# Reading a nanobody interface on a VOC family protein, one mutant at a time

The target is a VOC family protein from Cellulosimicrobium, shown here as what may be one domain of it. The binder is a nanobody, a single antibody domain that meets its target mainly through three loops, CDR1 to CDR3. Everything below, poses and outcomes alike, is a structure prediction model's opinion of the interface; none of it was measured in a lab.

Target sequence: MTMSVDVVTIDTTDVAVLSAWWAEQTGSRVRPGATTSFAMIDDASGVRIGFRYVADPTPGKNRAHLDLVTDDYEAESVRLQAAGATLVGRYVVDHYAWSTFTDPEGNEFCLSARRD

Starting nanobody: QVQLQESGGGLVQAGGSLRLSCAASGTTSNINYMGWYRQAPGKEREFVATILSNGYPIYADSVKGRFTISRDNAKNTVYLQMNSLKPEDTAVYYCAVLVRRSATSRVFNRYWGQGTQVTVSS

Predicted starting complex, target first:
């Protein structure tokens, strides 16, 4: 008997703002029943992302981050910056390219082209 | 310390418009985003709209297409243009700002205004 990932939860000082921002970037909606303490979204692949209020989130670089894929990597990189994500860097290894961004609360995440 | 002063509330007929303003004063150099929440009688305070420092707006679903948020960074002022108002928009509207504890901190303090009443009659 084993376990599986059900929800990836992000701590935040503003559940409504951060959940709405991520819902917009992933083309999803905040689930009904959101409160000031917790909200959830589903991305297109069915992965659940939760947002939990904390008054004092851990400072510095997040120790775990999301890796997202998109159909038009260059266009999505431009769109994310216009949406208030901050580009940290762009990387290429063996013909694979990805970018690292921070969300509006400074959580790092990566974006790459969907393979296949 | 940040102080917030809201203005622009009032009574308006359904379908009408109001424009709210909120000016931030005090230690304002580290303001991250500014926004609006509202609270109707007997209900919990709910998110309405926020605007990031680069001008990107985020709206609650219930106000999308009717409300427009904007900010003037030089004046540390946020505005909420409320069009096509409905009786269910009746609430006390609160300005809120998130301020970084330092220029490089990822930890924020939130400050609230005292609120301004918006009443939409049918």
């Amino acid at each position: 008997m084993t376990m599986s990932v059900d929800v990836v939860t992000i701590d935040t000082t503003d559940v409504a703002v951060l959940s709405a921002w991520w819902a917009e970037q992933t083309g999803s909606r905040v689930r009904p029943g959101a409160t000031t303490s917790f909200a959830m979204i589903d991305d297109a692949s069915g992965v659940r992302i939760g947002f939990r209020y904390v008054a004092d989130p851990t400072p510095g670089k997040n120790r775990a981050h999301l890796d997202l894929v998109t159909d038009d990597y260059e266009a999505e990189s431009v769109r994310l910056q216009a949406a208030g994500a901050t580009l940290v860097g762009r990387y290429v290894v063996d013909h694979y390219a990805w970018s690292t961004f921070t969300d509006p609360e400074g959580n790092e995440f990566c974006l790459s082209a969907r393979r296949d | 310390q940040v102080q917030l002063q809201e203005s622009g509330g009032g009574l308006v007929q359904a379908g009408g418009s109001l424009r709210l303003s909120c000016a931030a004063s005090g230690t304002t150099s580290n303001i991250n985003y500014m926004g609006w929440y509202r609270q109707a009688p007997g209900k919990e305070r709910e998110f309405v709209a926020t605007i990031l420092s680069n001008g990107y707006p985020i709206y609650a679903d219930s106000v999308k297409g009717r409300f427009t948020i904007s900010r003037d960074n030089a004046k540390n002022t946020v505005y909420l243009q409320m069009n096509s108002l409905k009786p269910e928009d009746t609430a006390v509207y609160y300005c809120a700002v998130l301020v970084r504890r330092s220029a490089t901190s990822r930890v924020f303090n939130r400050y609230w205004g005292q609120g301004t009443q918006v009443t939409v009659s049918s």

Residues are numbered sequentially along each chain. In the starting pose, the nanobody's Tyr33, Phe47 and Thr50 lie against the target's Val17, while Ile58 covers Ala20 and Trp21. Tyr56 stacks onto Trp21 and Ala83 and hydrogen-bonds to Glu24 and Gln25. Leu52 meets Pro104. From CDR3, Arg101 pairs with Asp56, Arg110 with Asp14, and Arg106 reaches the backbone of Gly60 and Gly106. So a greasy centre is ringed by charged and polar contacts. Each mutant below is compared with the template, meaning the best design so far.

1. Leu98, in CDR3, only grazes the target's Thr13 and Asp14. Is there any binding penalty from asparagine in place of Leu98? None is predicted; it's a bonus, and the mutation joins the template. Asn98 itself still makes only a light contact, with Thr13, but Tyr33 gains a hydrogen bond to the target's Glu105. A polar side chain probably suits this polar edge better than a greasy one.

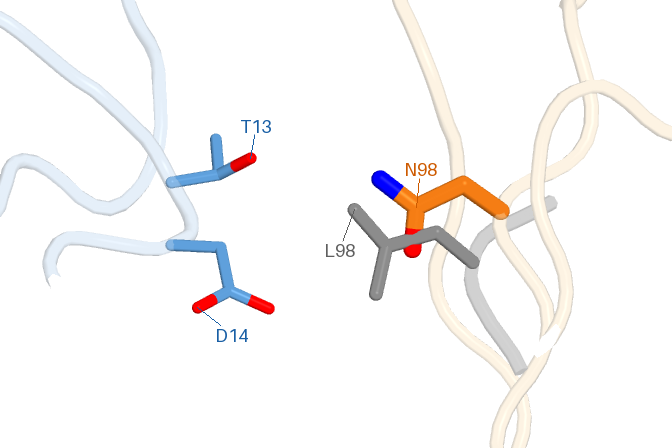
Asparagine in place of Leu98, near the target's Thr13 and Asp14, with the old side chain in gray, the new one in orange and the target in blue. Throughout, dashed lines are the polar contacts of just the one model drawn; the discussion ignores those that don't recur across predictions.

2. Tyr56, in CDR2, rests on the target's Trp21 and Ala83 and hydrogen-bonds to Glu24 and Gln25. What verdict would you give phenylalanine in place of Tyr56? Unfavourable; predicted binding goes down, and the template keeps its tyrosine. Phe56 still covers Trp21 and Ala83 and now touches Glu24, but both hydrogen bonds are gone. The missing hydroxyl is the likely cause, since it is all that separates the two side chains.

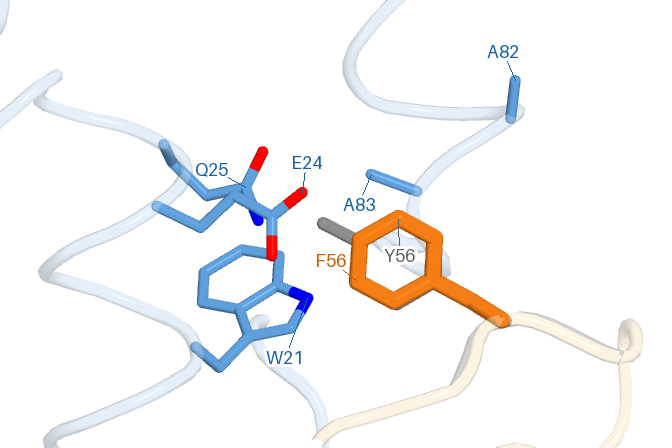
Phenylalanine in place of Tyr56, beside the target's Trp21, Glu24, Gln25 and Ala83.

3. Four mutations arrive together: arginine in place of Leu52, which sits on the target's Pro104; phenylalanine in place of Asn98, which lightly touches Thr13; aspartate in place of Arg106, which pairs with the target's Glu108; and lysine in place of Arg110, which pairs with Asp14. Beneficial, detrimental or neutral? Detrimental, by a large predicted margin, so the template stands. The model no longer places the nanobody with any certainty. Aspartate facing Glu108 would set like charges against each other, which may contribute, but the set can't be untangled.

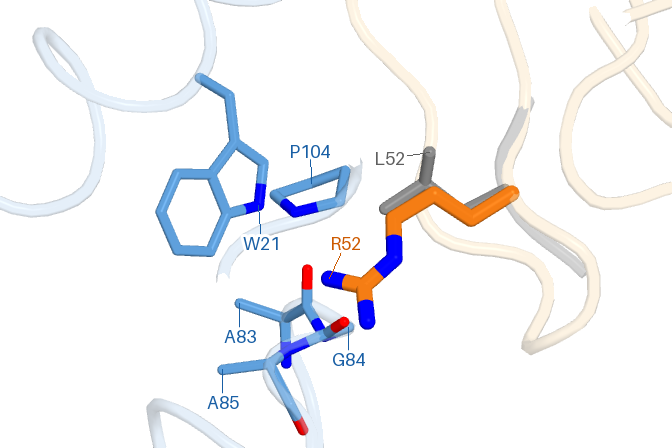
Arginine in place of Leu52, laid onto the earlier design's pose near the target's Pro104 and Gly84.

4. Another four: tyrosine in place of Asn32, which hydrogen-bonds to the backbone of the target's Pro104; leucine in place of Ile58, which lies on Trp21; methionine in place of Phe108, which rests on Glu105; and lysine in place of Arg110, which pairs with Asp14. Any binding benefit? Yes, a predicted benefit, and all four enter the template. Leu58 covers Ala20, Trp21 and Glu24, Lys110 keeps the salt bridge, and Lys64 gains one with Glu24. Tyr32 finds no lasting contact and Met108 only a light one. Broader greasy cover around Trp21 may help, though the gain belongs to the set.

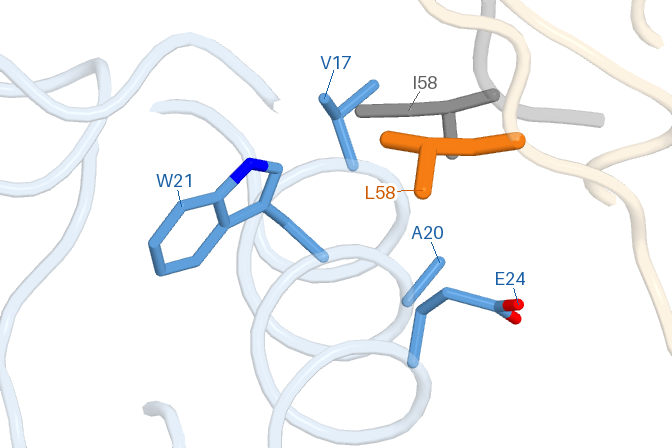
Leucine in place of Ile58, against the target's Ala20, Trp21 and Glu24.

5. Next come glycine in place of Asn54, which hydrogen-bonds to the backbone of the target's Ala82; isoleucine in place of Leu58, on Ala20, Trp21 and Glu24; lysine in place of Arg101, paired with Asp56; and arginine in place of Lys110, paired with Asp14. How is the favourability of binding affected? It goes down sharply in the prediction, and none of the four is kept. Arg110 holds its salt bridge, but Gly54 and Lys101 lose their partners and Ile58 no longer reaches Glu24. Losing two polar anchors at once is a plausible reason, with no way to divide the blame.

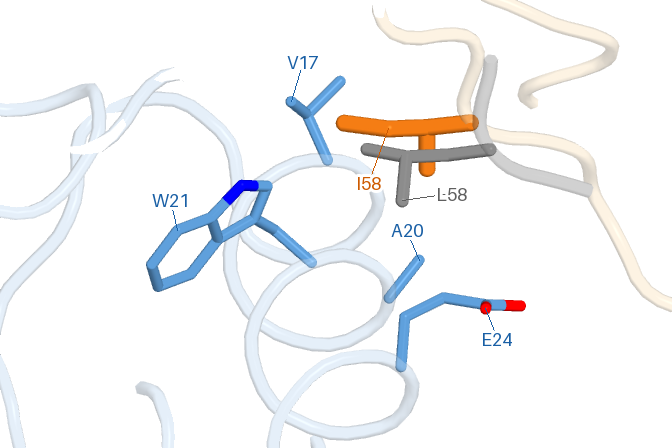
Isoleucine in place of Leu58, against the target's Ala20, Trp21 and Glu24.

6. In the current template Tyr56 lies on the target's Trp21 and Ala83 and hydrogen-bonds to Gln25, while Arg100, in CDR3, hydrogen-bonds to the backbone of Pro104. Would phenylalanine in place of Tyr56 with lysine in place of Arg100 likely compromise the hold on the target? Unlikely; the predicted hold stays about the same, and the template is unchanged. Phe56 touches Glu24 and Ala83, Lys100 touches nothing steadily, and Arg106 gains a hydrogen bond to the backbone of Glu105. That gain may offset the losses.

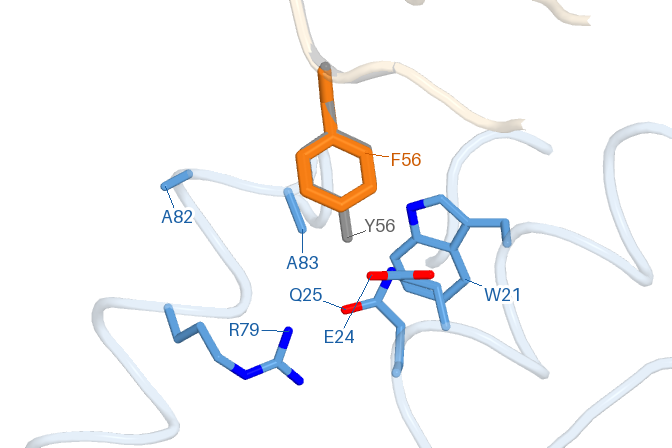
Phenylalanine in place of Tyr56, near the target's Trp21, Glu24, Gln25 and Ala83.

7. Consider valine in place of Thr50, which touches the target's Val17; tyrosine in place of Asn54, bonded to the backbone of Ala82; glutamate in place of Tyr56, on Trp21, Ala83 and Gln25; and proline in place of Arg106, which hydrogen-bonds to the backbone of Gly60 and Gly106. Any binding penalty? Yes, a heavy one is predicted, and the template carries on without them. The modelled pose becomes unreliable. Glutamate puts a charge where an aromatic ring had covered Trp21, and proline can't replace arginine's hydrogen bonds; either could matter.

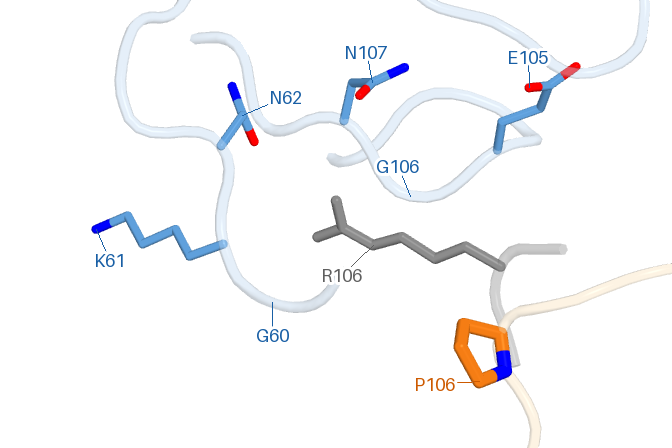
Proline in place of Arg106, laid onto the earlier design's pose near the target's Gly60 and Gly106.

8. Tyr33, in CDR1, nestles against the target's Val17 and Pro104. What verdict would you give glutamate in place of Tyr33? Unfavourable; predicted binding drops a long way, and Tyr33 stays. This is a single mutation, so the fall is its own. The model can't settle on a placement. A negative charge is a poor match for Val17 and Pro104, and the target's Asp14 and Glu105 nearby would probably repel it.

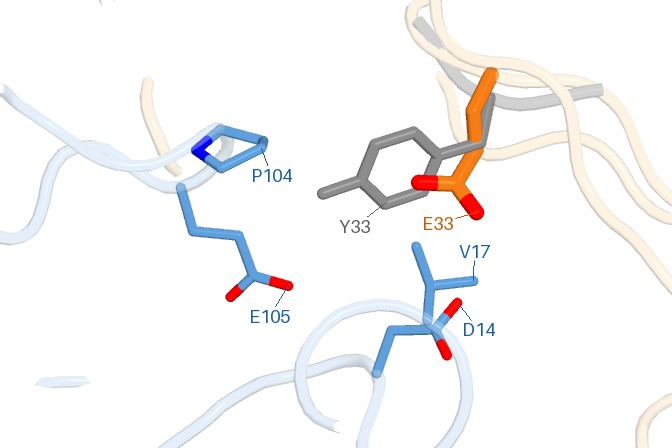
Glutamate in place of Tyr33, laid onto the earlier design's pose near the target's Asp14, Val17, Pro104 and Glu105.

9. Take aspartate in place of Thr50, on the target's Val17; arginine in place of Tyr56, on Trp21, Ala83 and Gln25; tyrosine in place of Asn98, which now hydrogen-bonds to Asp14; and glycine in place of Arg101, paired with Asp56. Which label fits: beneficial, detrimental or neutral? Detrimental, and strongly so in the prediction; the template holds. No dependable pose emerges. Glycine has no side chain to pair with Asp56, and aspartate brings charge to a greasy contact, but the four can't be ranked.

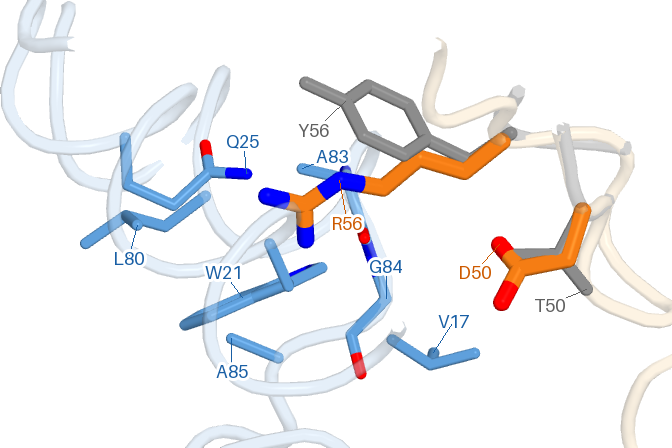
Arginine in place of Tyr56 and aspartate in place of Thr50, laid onto the earlier design's pose near the target's Val17, Trp21, Gln25 and Ala83.

10. Leu58 covers the target's Ala20, Trp21 and Glu24 from CDR2. Is there any binding benefit from glycine in place of Leu58? None. It's a serious liability in the prediction, and leucine remains in the template. With this one side chain removed, the model loses confidence in the whole arrangement. Glycine offers nothing to cover Trp21, which suggests that the greasy contact here carries real weight.

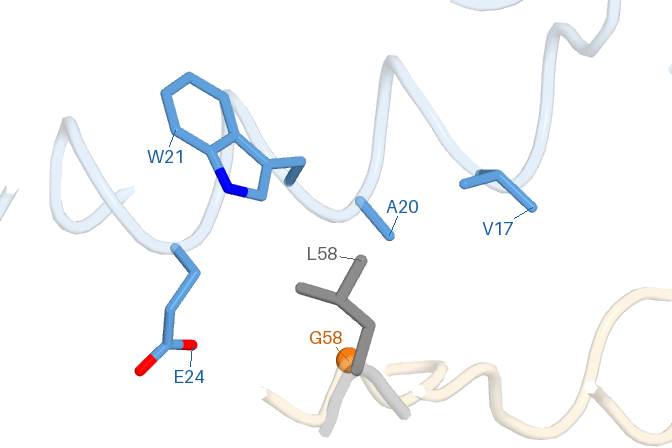
Glycine in place of Leu58, facing the target's Ala20, Trp21 and Glu24.

11. Arg100 hydrogen-bonds to the backbone of the target's Pro104. How does leucine in place of Arg100 affect the favourability of binding? It is predicted to be essentially unaffected, and the template keeps its arginine. Leu100 makes no lasting contact, and Arg106 stops touching Gly106. Losing the hydrogen bond costs little here, so it probably contributes little to the predicted hold.

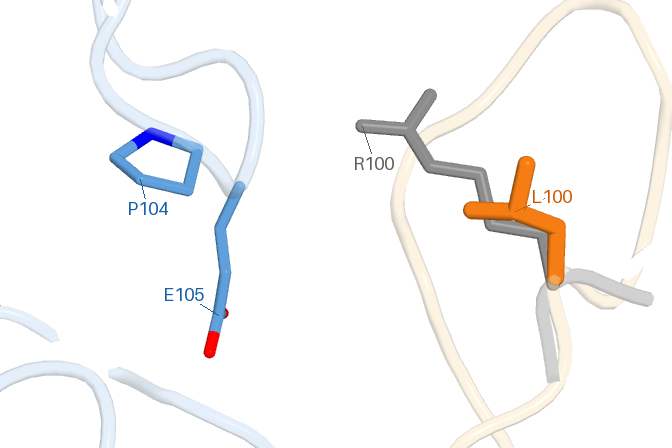
Leucine in place of Arg100, near the target's Pro104 and Glu105.

12. Four more: glutamate in place of Tyr33, on the target's Val17 and Pro104; phenylalanine in place of Leu52, on Pro104; tyrosine in place of Asn98, bonded to Asp14; and glycine in place of Arg101, paired with Asp56. Would they likely compromise the hold? Yes, badly, according to the prediction, and the template is untouched. The interface can't be modelled reliably. Glutamate in place of Tyr33 did comparable damage alone, so it may account for much of this, but the other three remain untested singly.

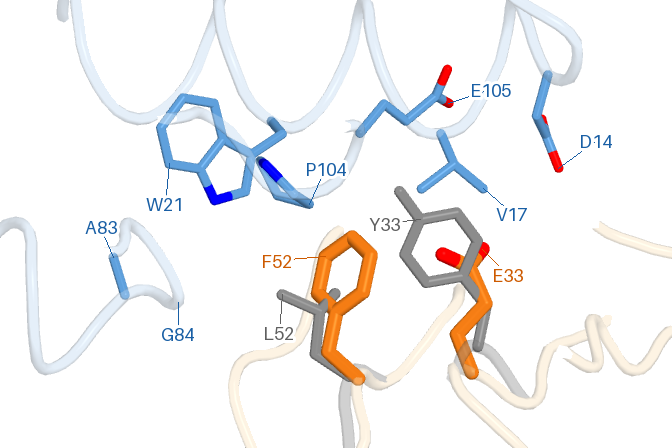
Glutamate in place of Tyr33 and phenylalanine in place of Leu52, laid onto the earlier design's pose near the target's Asp14, Val17, Pro104 and Glu105.

13. Back to Tyr33, against the target's Val17 and Pro104. Does methionine in place of Tyr33 carry any binding penalty? Yes, a plain one is predicted, and tyrosine stays. Met33 touches the same two residues, and Tyr32 picks up a hydrogen bond to the backbone of Gly84. Yet Leu52 lets go of Pro104 and Asn98 loses its hydrogen bond to Asp14. Greasy bulk alone seems a partial substitute for an aromatic ring with a hydroxyl.

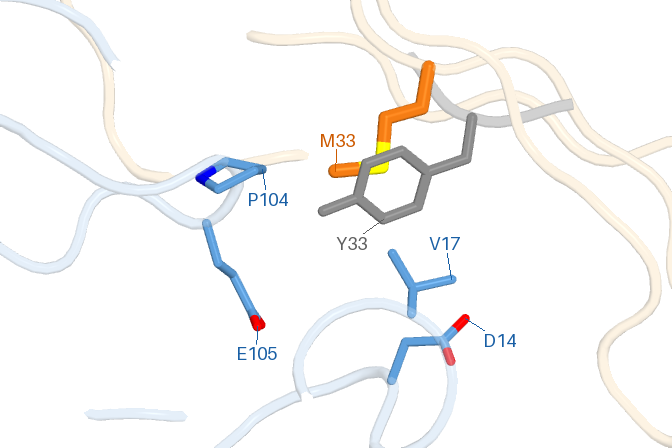
Methionine in place of Tyr33, near the target's Asp14, Val17, Pro104 and Glu105.

14. Here are isoleucine in place of Leu58, on the target's Ala20, Trp21 and Glu24; serine in place of Asn98, bonded to Asp14; asparagine in place of Arg100, bonded to the backbone of Pro104; and histidine in place of Arg106, bonded to the backbone of Gly60 and Gly106. What verdict for the set? Unfavourable; predicted binding falls steeply, and nothing is carried over. Ile58 keeps Ala20 and Trp21, Ser98 only brushes Asp14, Asn100 has no steady partner, and His106 touches Glu105 and Gly106 without the old hydrogen bonds. Lost polar contacts may add up, but they don't fully explain so large a drop.

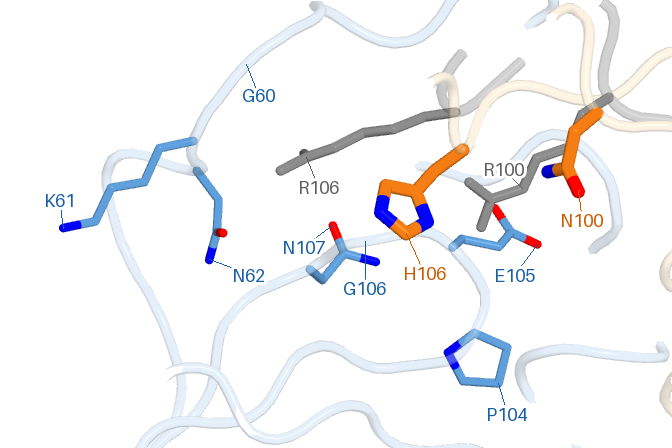
Histidine in place of Arg106 and asparagine in place of Arg100, near the target's Gly60, Pro104, Glu105 and Gly106.

15. Leu52 rests on the target's Pro104, and Leu58 on Ala20, Trp21 and Glu24. Alanine in place of Leu52 with aspartate in place of Leu58: beneficial, detrimental or neutral? Detrimental, with a large predicted loss, so both leucines stay. The model finds no pose it trusts. Aspartate would bring a negative charge to Trp21's greasy surroundings and close to Glu24, a likely problem, though alanine's share is unknown.

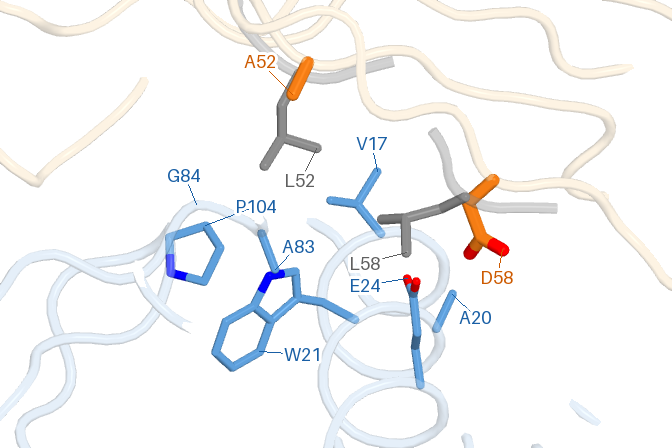
Aspartate in place of Leu58 and alanine in place of Leu52, near the target's Ala20, Trp21, Glu24 and Pro104.

16. Leu58 again, on the target's Ala20, Trp21 and Glu24. Is there any binding benefit from asparagine in place of Leu58? None. It's a major liability in the prediction, and the template still carries leucine. The modelled placement falls apart with this single mutation. Asparagine is similar in size to leucine but polar, so greasiness, and not just bulk, appears to matter at this spot.

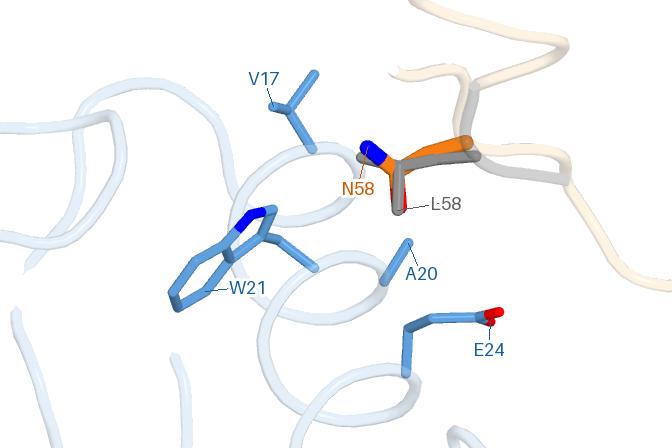
Asparagine in place of Leu58, near the target's Ala20, Trp21 and Glu24.

17. This mutant has lysine in place of Tyr33, on the target's Val17 and Pro104; phenylalanine in place of Tyr56, on Trp21, Ala83 and Gln25; phenylalanine in place of Leu58, on Ala20, Trp21 and Glu24; and aspartate in place of Lys110, paired with Asp14. How is the favourability of binding affected? It goes down, far down, in the prediction; the template is retained. No credible pose survives. Aspartate facing Asp14 turns an attraction into a repulsion, one probable contributor among four.

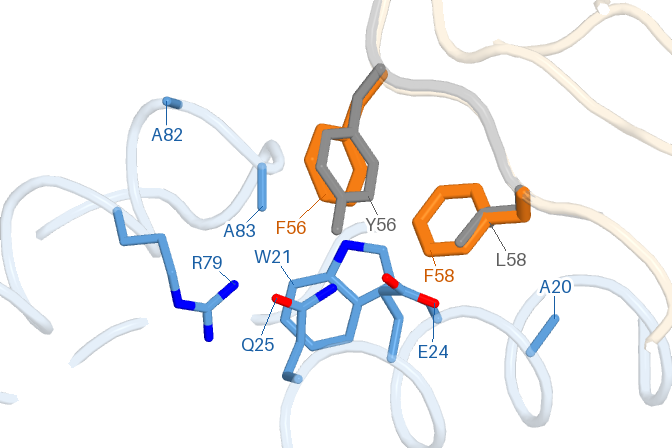
Phenylalanine in place of both Leu58 and Tyr56, laid onto the earlier design's pose near the target's Ala20, Trp21, Glu24 and Gln25.

18. One more change to Leu58, on the target's Ala20, Trp21 and Glu24. Would tryptophan in place of Leu58 likely compromise the hold? Yes, severely, by the model's reckoning, and leucine keeps its place. Trp58 does find contacts: it covers Val17, Ala20 and Trp21 and hydrogen-bonds to the backbone of Val17. But Tyr56 loses Trp21, and Leu52 trades Pro104 for Gly84. The much larger side chain probably disturbs its neighbours.

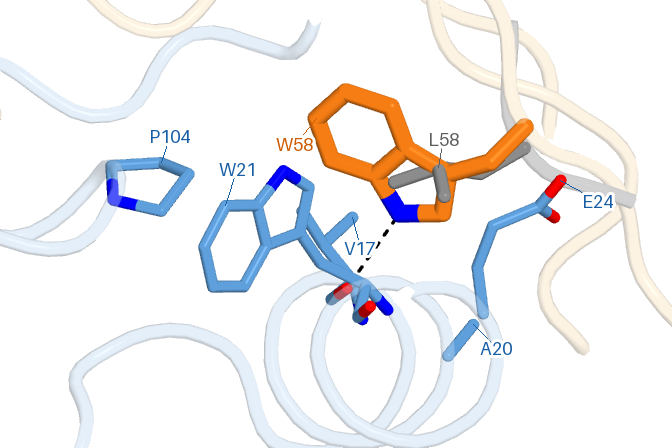
Tryptophan in place of Leu58, near the target's Val17, Ala20, Trp21 and Glu24.

19. Finally, glycine in place of Arg100, bonded to the backbone of the target's Pro104, comes with isoleucine in place of Val107, which touches Pro57. Any binding penalty from the pair? None; it's a predicted bonus, and both mutations are adopted. Gly100 has no steady contact and Leu52 loses Pro104, while Ile107 reaches both Pro57 and Pro59. The slightly larger greasy side chain may be what helps, but the two mutations weren't separated.

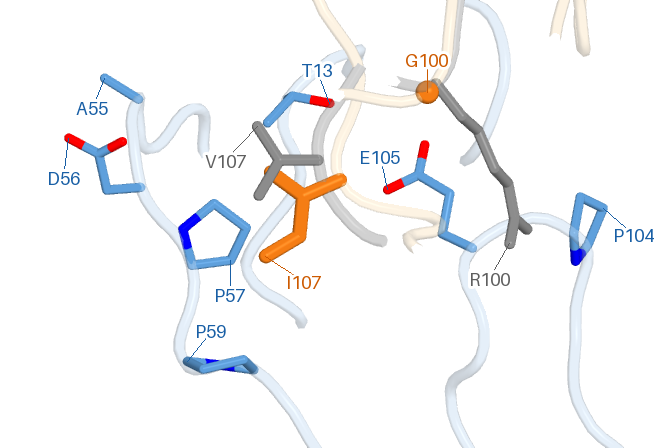
Isoleucine in place of Val107 and glycine in place of Arg100, near the target's Pro57, Pro59 and Pro104.

That last mutant is the best design overall, and it is predicted to bind far better than the starting nanobody. It carries Tyr32, Leu58, Asn98, Gly100, Ile107, Met108 and Lys110.

Final nanobody: QVQLQESGGGLVQAGGSLRLSCAASGTTSNIYYMGWYRQAPGKEREFVATILSNGYPLYADSVKGRFTISRDNAKNTVYLQMNSLKPEDTAVYYCAVNVGRSATSRIMNKYWGQGTQVTVSS

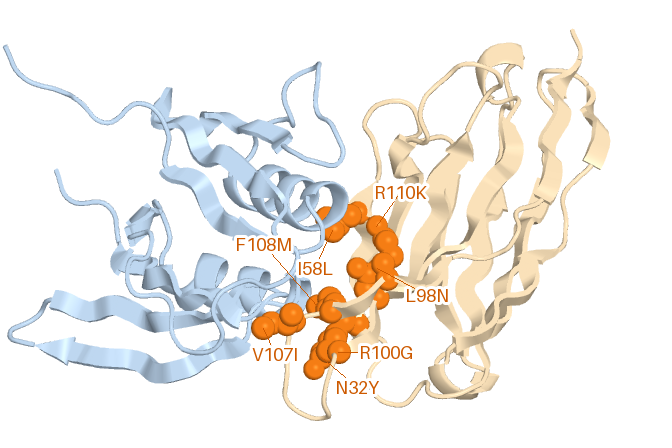
The whole final complex, with the target in pale blue, the binder in pale orange and the side chains that differ from the start as orange spheres.

What does this target want from a binder? The predictions favor a greasy, well-fitted side chain at position 58, over Ala20 and Trp21. Leucine serves best here; glycine, asparagine and tryptophan each fail alone, so avoid empty space, polarity and excess bulk. Isoleucine works in the starting design, but appears in two sets that fare badly.

Position 33 favors tyrosine against Val17 and Pro104: methionine is weaker, and glutamate is much worse. At position 56, tyrosine is the safer choice over Trp21 and Ala83. Phenylalanine costs binding in one background, yet is tolerated alongside lysine at 100 in another.

Around this centre, charge should be complementary. A positive side chain at 110 suits Asp14, and both arginine and lysine make that salt bridge. Arg101 pairs with Asp56, and the sets that replace it all do badly, though never in isolation. The same caution covers Thr50, Asn54 and Arg106: keeping them is favored, but their individual worth is unproven. Asparagine at 98 is better supported, having helped alone.

Position 100 is forgiving, since its hydrogen bond to Pro104's backbone can go at little predicted cost. Isoleucine at 107, near Pro57 and Pro59, looks promising but was tried only with glycine at 100. Above all, avoid negative charge facing Asp14 or Glu105, and keep charged side chains off the greasy patch around Val17 and Trp21.